Binder design against a nuclear transport factor 2 family protein

The target was a nuclear transport factor 2 family protein from an Armatimonadota bacterium, possibly a single domain of a longer chain.

Target sequence: MTTQEIAVTLVELCRAGKLDEAYPTLFADNAVHIEGTGEVTTGLSAILANAEAFDAETAVSDVTVQGPFVHGDQFALHYAMTMTTKATGASMPFAEVALYEVSNGKIVSEKFLYGVG

The site spanned strands bearing target Met92, Pro93 and Phe94 and the acidic Glu35, Glu39 and Glu96. Around them lay a helix carrying Phe54 and Glu57, loops at Thr37 and Thr88, and the chain's tail, Tyr114 to Gly117. The starting design, a 94-residue minibinder, met this surface with its second and third helices and the loop between them.

Starting design: NIRKEIDKLIKEFKEKRDKLLKILKKKGKEKLENQAKPLLDFIKYGEIPKYKKIRSFIKLLEQEIAKVSPEAKKIYEEAIKIAKKIHKLRKKLQ

All structures and outcomes here were computed, with no binding measurements behind them. Each variant was built on the best design so far, called the parent, and compared with it.

The binder with Phe57→Ile and Glu64→Ile, both in the third helix, was predicted to underperform the parent. Phe57 had lain against target Phe94, Tyr114 and Val116, whereas isoleucine reached only the first two. Ile64 kept target Val116 but lost Gly117. The shorter side chain at 57 probably covered this hydrophobic patch less well, though either edit could have been responsible.

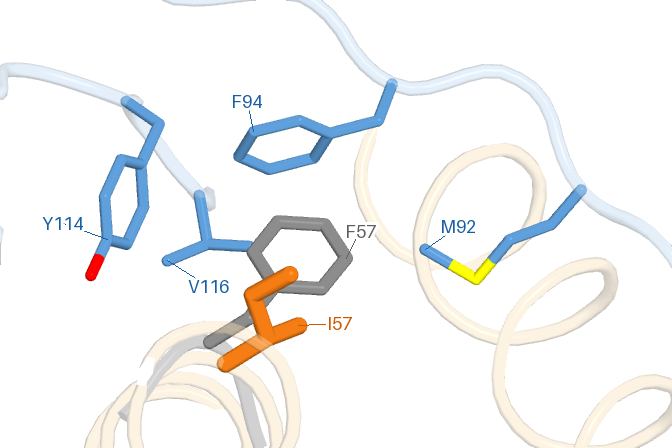
Binder Phe57→Ile near target Phe94, Tyr114 and Val116, with the old side chain gray, the new one orange and target residues blue. The close-ups each come from a single predicted structure, whose polar contacts are dashed; the discussion ignores those that don't recur across predictions.

In comparison to the parent, the binder carrying Glu47→Asp in the loop and Leu60→Phe in the third helix showed about the same predicted affinity. Asp47 retained target Thr88 but not Thr85 or Ala87. Phe60 traded target Gly36 and Thr37 for Gly115, while binder Gln35 switched its backbone hydrogen bonding from the target's tail to Pro93. Gains and losses may have cancelled, and the parent was kept.

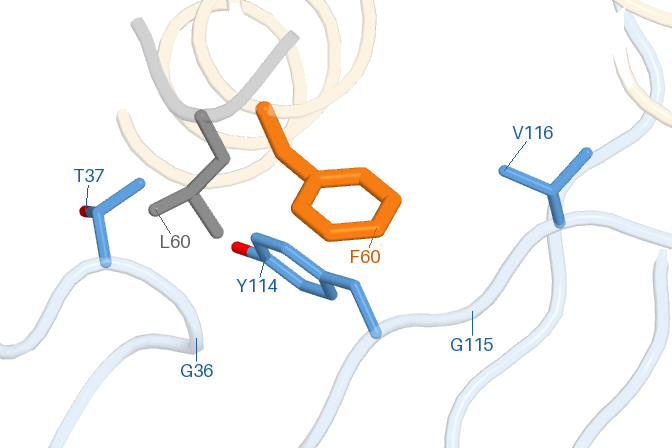
Binder Leu60→Phe near target Gly36, Thr37 and Tyr114 to Val116.

It seemed that Lys31→Arg and Asn34→Gln, in the second helix, left predicted affinity higher. Lys31 had simply rested against target Gly117, whereas arginine hydrogen-bonded to its backbone, and binder Leu32 now touched it too. Arginine's guanidinium group is well suited to exposed backbone oxygens. Position 34 had no stable contact either way, making Arg31 the likelier contributor, although it was not tested alone. Both edits were carried forward.

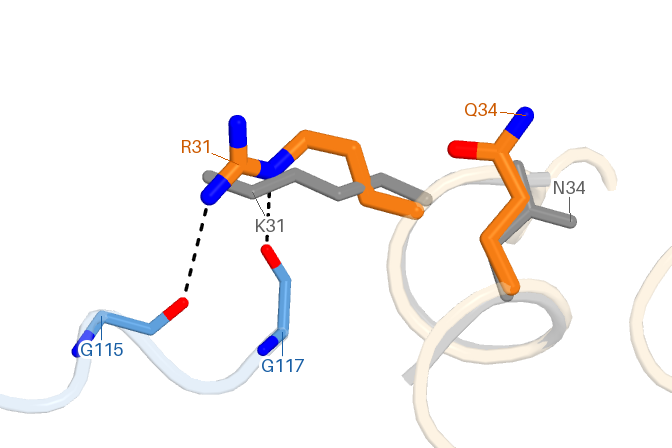
Binder Lys31→Arg and Asn34→Gln, with target Gly115 and Gly117.

The binder with Leu39→Trp in the second helix and Lys52→His in the third fell short of the parent in the predictions. Tryptophan met target Met92 as leucine had, adding no new partner. His52 hydrogen-bonded to target Glu35 and touched Asn50, but the lysine's salt bridge to Glu39 was gone. A shorter, mostly neutral histidine was plausibly a poor substitute beside these acids.

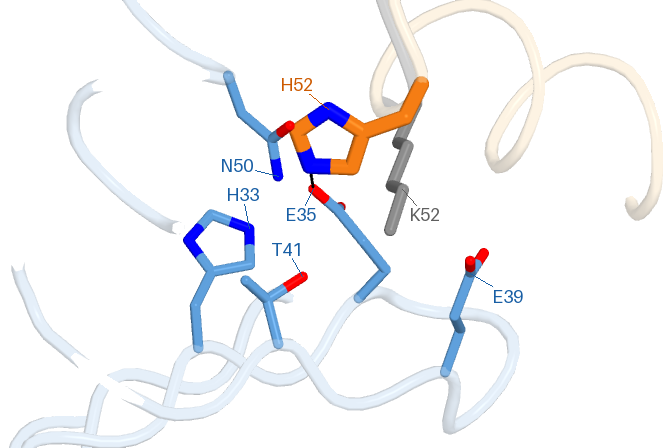
Binder Lys52→His near target Glu35, Glu39 and Asn50.

Relative to the parent, the variant carrying Ile54→Leu and Phe57→Leu, in the third helix, showed a loss of computed affinity. Leu54 held on to target Met83 but left target Phe54. Leu57, like isoleucine earlier, missed target Val116, again suggesting that an aliphatic side chain could not span what the ring had covered.

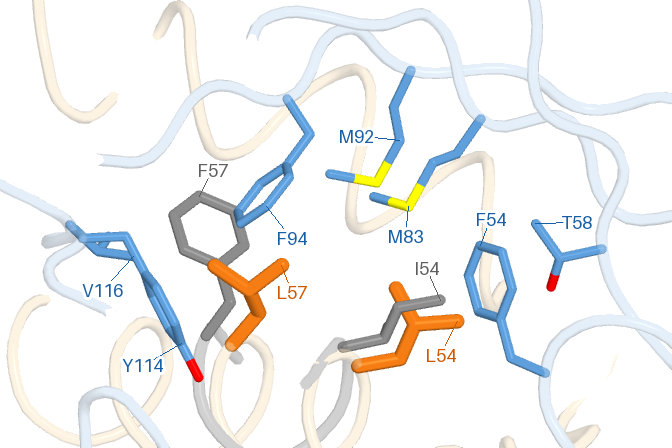
Binder Ile54→Leu and Phe57→Leu near target Phe54, Met83, Phe94, Tyr114 and Val116.

Asp41→Phe in the second helix and Pro49→Val in the loop appeared to lower predicted affinity. Phe41 settled against target Ala90, which aspartate had only grazed. Val49 lost proline's faint contacts with target Glu57, Thr58 and Thr85, and binder Glu47 came away from target Ala87 and Thr88. Proline's rigidity may have helped hold the loop in place.

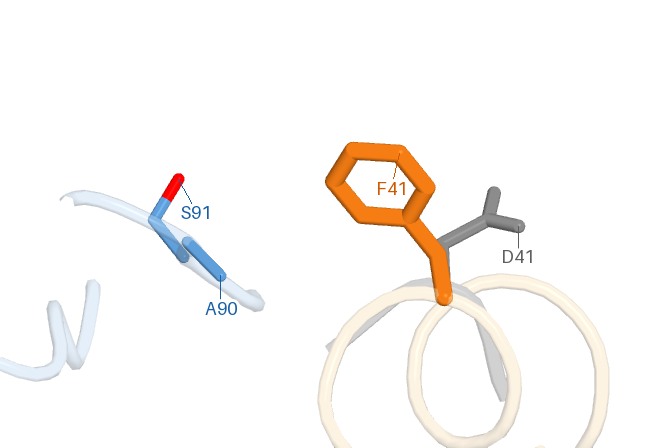
Binder Asp41→Phe beside target Ala90 and Ser91.

The binder with Tyr45→Val in the loop and Leu60→Glu in the third helix was predicted to bind far more weakly than the parent. Tyr45 had touched target Thr88, and Leu60 target Thr37, Tyr114 and Val116. The variant could not be placed reliably, so its contacts were unknown. Burying a carboxylate against that largely nonpolar surface would be costly, which offered one explanation.

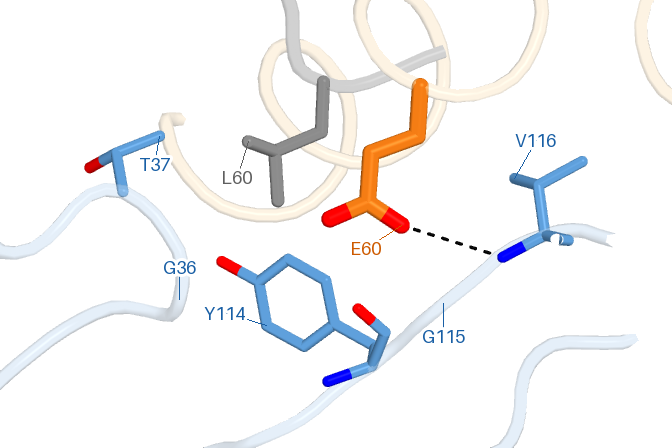
Binder Leu60→Glu near target Thr37, Tyr114 and Val116.

Compared with the parent, the binder carrying Ser56→Asn and Phe57→Tyr, in the third helix, showed a gain in predicted affinity. Ser56 had touched target Tyr114, whereas asparagine's longer amide side chain hydrogen-bonded to target Thr37 and Glu39. Tyr57 preserved the ring's contacts with target Phe94, Tyr114 and Val116 and added Met92. Either could have helped, and both passed into the new parent.

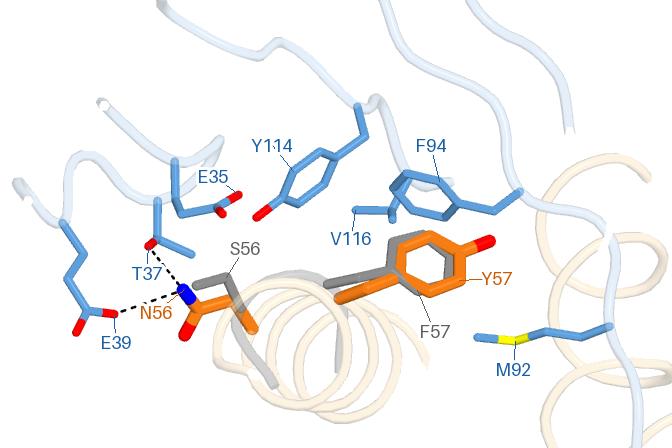
Binder Ser56→Asn and Phe57→Tyr near target Thr37, Glu39, Met92, Phe94, Tyr114 and Val116.

Together, Phe42→Glu, Lys52→Leu and Tyr57→Ala left modelled affinity far lower. No dependable bound structure emerged. In the parent, Phe42 of the second helix had covered target Ala90, Ser91 and Met92, Lys52 had paired with target Glu39, and Tyr57 had spanned the hydrophobic patch. Removing both rings and the charge at once probably left too little to hold the complex together.

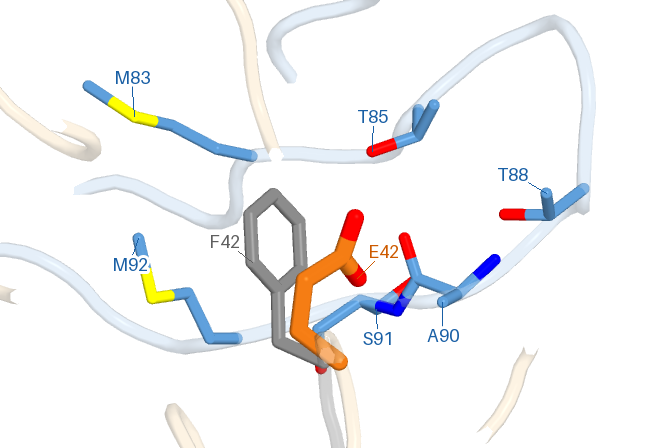
Binder Phe42→Glu, laid onto the parent's pose, near target Ala90, Ser91 and Met92.

The binder with Lys44→Ala, Asn56→Ser and Tyr57→Phe trailed the parent by a wide margin in the predictions. Loop position 44 had no lasting target contact before or after. The reversions gave up the hydrogen bonds to target Thr37 and Glu39 and the contact with Met92, and the binder's loop withdrew from target Thr85 and Thr88. This supported the value of Asn56 and Tyr57 as a pair, though an indirect effect of Ala44 remained possible.

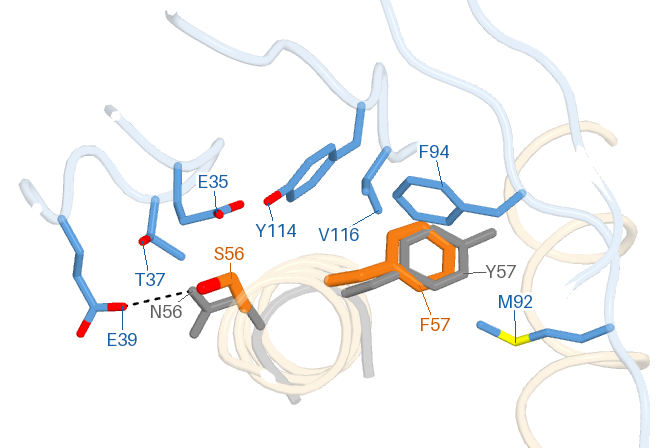
Binder Asn56→Ser and Tyr57→Phe near target Thr37, Glu39, Met92 and Phe94.

Against the parent, the variant carrying Arg31→Glu and Phe42→Trp showed reduced predicted affinity. Glu31 still touched target Gly117 but lacked arginine's hydrogen bonds to the Gly115 and Gly117 backbone, as expected of a carboxylate, which cannot donate them. The bulkier Trp42 kept target Met92 but exchanged Ala90 and Ser91 for Met83 and Thr85, perhaps contributing to the loss.

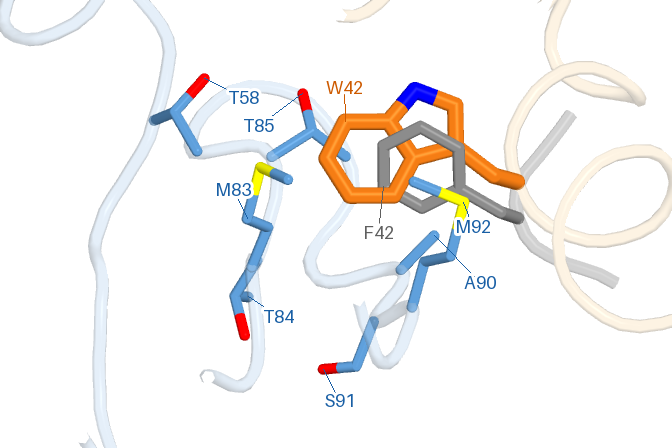
Binder Phe42→Trp near target Met83, Thr85 and Ala90 to Met92.

Asp41→Glu and Tyr57→Glu seemed to leave computed affinity much lower. The variant had no trustworthy placement on the target. Asp41 had scarcely reached target Ala90, so the likelier cause was putting a charge at 57, where a ring had lain against target Met92, Phe94, Tyr114 and Val116.

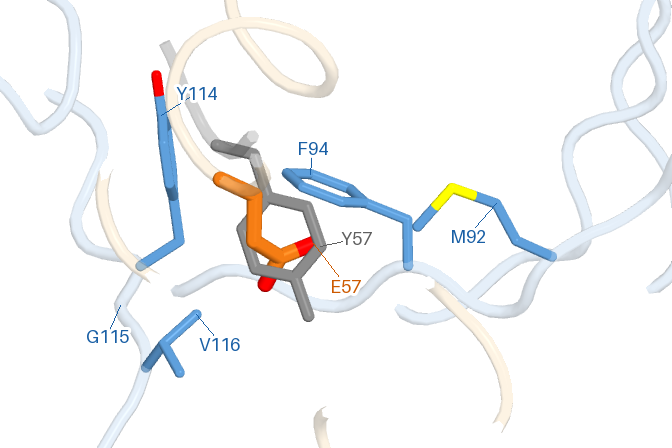
Binder Tyr57→Glu near target Met92, Phe94, Tyr114 and Val116.

The binder with Pro38→Asp, Leu60→Val and Glu64→Gln was predicted to outbind the parent. Asp38, in the second helix, stayed against target Pro93, and Gln64 against target Val116. Val60 kept leucine's partners and added target Gly36. Nearby, binder Arg55 gained a salt bridge to target Glu39, and binder Lys59 reached target Thr37. The smaller valine may have let the third helix sit closer, but no edit could be credited alone. All three were carried forward.

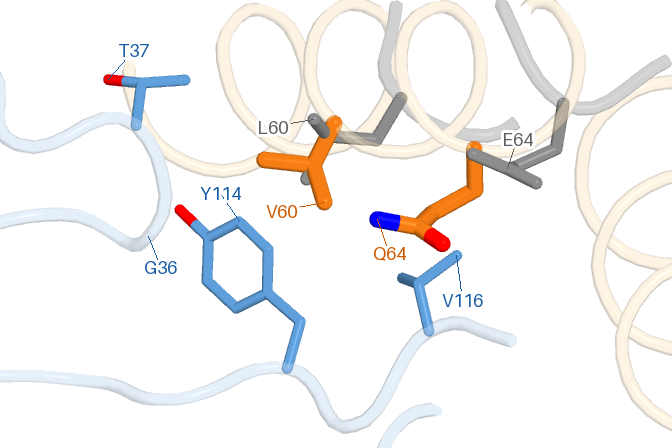
Binder Leu60→Val and Glu64→Gln near target Gly36, Thr37, Tyr114 and Val116.

In comparison to the parent, the binder carrying Asp38→Ile, Glu47→Tyr and Arg55→His showed a drop in predicted affinity. Ile38 added target Met92 to its contact with Pro93, but Tyr47 lost target Thr88 and His55 gave up the salt bridge to target Glu39. Binder Arg31 and Gln35 also lost hydrogen bonds to the target's tail. The missing polar contacts probably outweighed the extra packing.

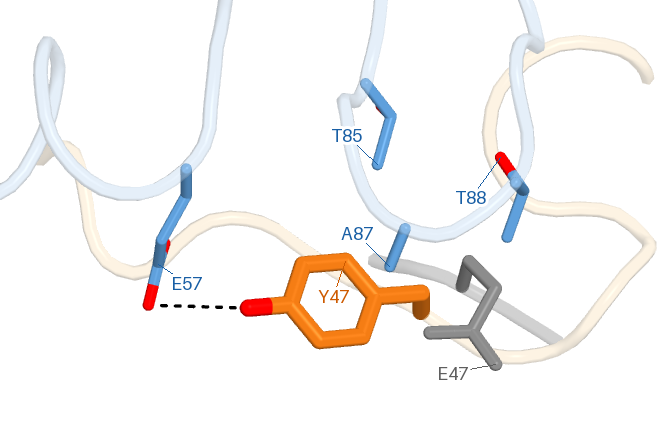
Binder Glu47→Tyr near target Thr85, Ala87 and Thr88.

It appeared that Gln35→Asn, Lys50→Gly and Tyr57→Phe left predicted affinity lower. The shorter Asn35, in the second helix, bonded to the backbone of target Val116 instead of Gly115 and Gly117. Gly50 kept the loop's backbone hydrogen bond to target Glu57 but lost lysine's packing against it. Phe57 retained all of tyrosine's partners, including target Met92, so contacts did not explain any advantage of tyrosine here.

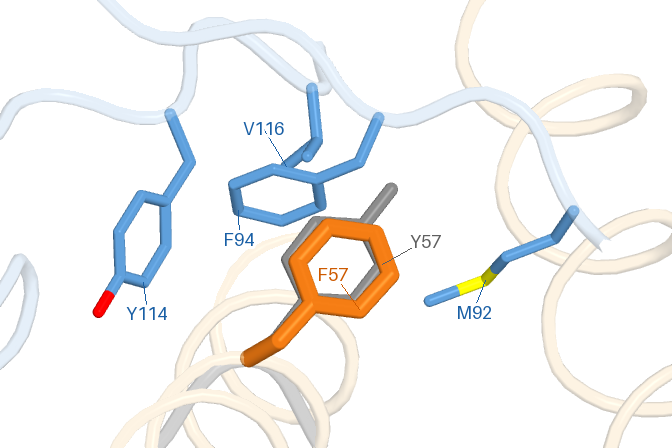
Binder Tyr57→Phe near target Met92, Phe94, Tyr114 and Val116.

The binder with Gln35→Met, Phe42→Tyr and Asn56→Phe was predicted to perform far worse than the parent. Tyr42 kept phenylalanine's contacts and added a hydrogen bond to target Thr85. However, Met35 made no hydrogen bonds to the target's tail, binder Arg31 lost its own, and Phe56 could not bond to target Thr37 or Glu39. Replacing both amides with nonpolar groups was the most plausible cause.

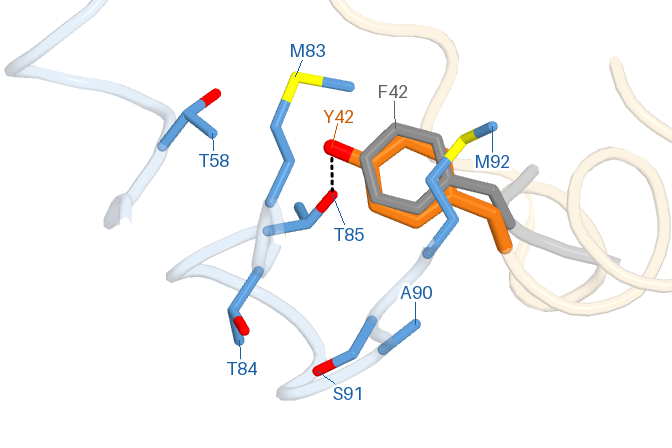
Binder Phe42→Tyr near target Thr84, Thr85 and Ala90 to Met92.

The best design overall combined Lys31→Arg, Asn34→Gln, Pro38→Asp, Ser56→Asn, Phe57→Tyr, Leu60→Val and Glu64→Gln. It was predicted to bind far better than the starting design, with a confidently modelled interface.

Final design: NIRKEIDKLIKEFKEKRDKLLKILKKKGKERLEQQAKDLLDFIKYGEIPKYKKIRNYIKVLEQQIAKVSPEAKKIYEEAIKIAKKIHKLRKKLQ

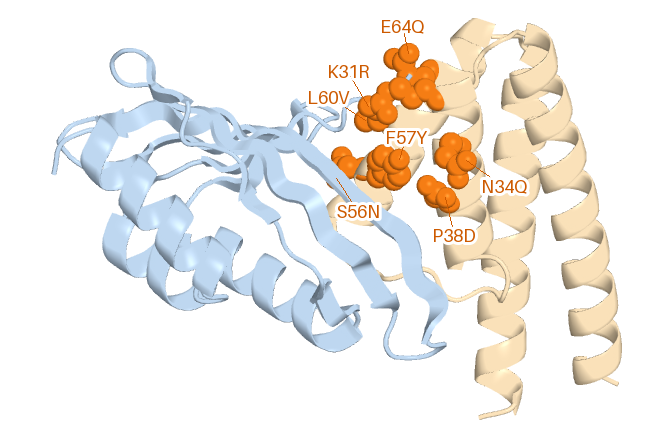
The whole final complex, with the target pale blue, the binder pale orange and side chains that differ from the start as orange spheres.

The predictions favored a hydrophobic center edged with hydrogen bond donors and positive charges, although edits always came in groups and single-position preferences remain inferences. The center called for an aromatic ring at binder 57, best represented by tyrosine, over target Met92, Phe94, Tyr114 and Val116. Alongside it were phenylalanine at binder 42, against target Ala90 to Met92, and a nonpolar residue such as valine at binder 60. At the edges, the favored binder residues were Arg31 and Gln35 for the backbone of target Gly115 and Gly117, and Asn56 for target Thr37 and Glu39. Binder Lys52 and Arg55 paired with target Glu39, and the unedited Lys53 with target Glu35 and Glu96. The predictions argued against acids at binder 31, 42, 57 or 60, smaller side chains at 57, histidine at 52 or 55, and nonpolar replacements at 35 and 56.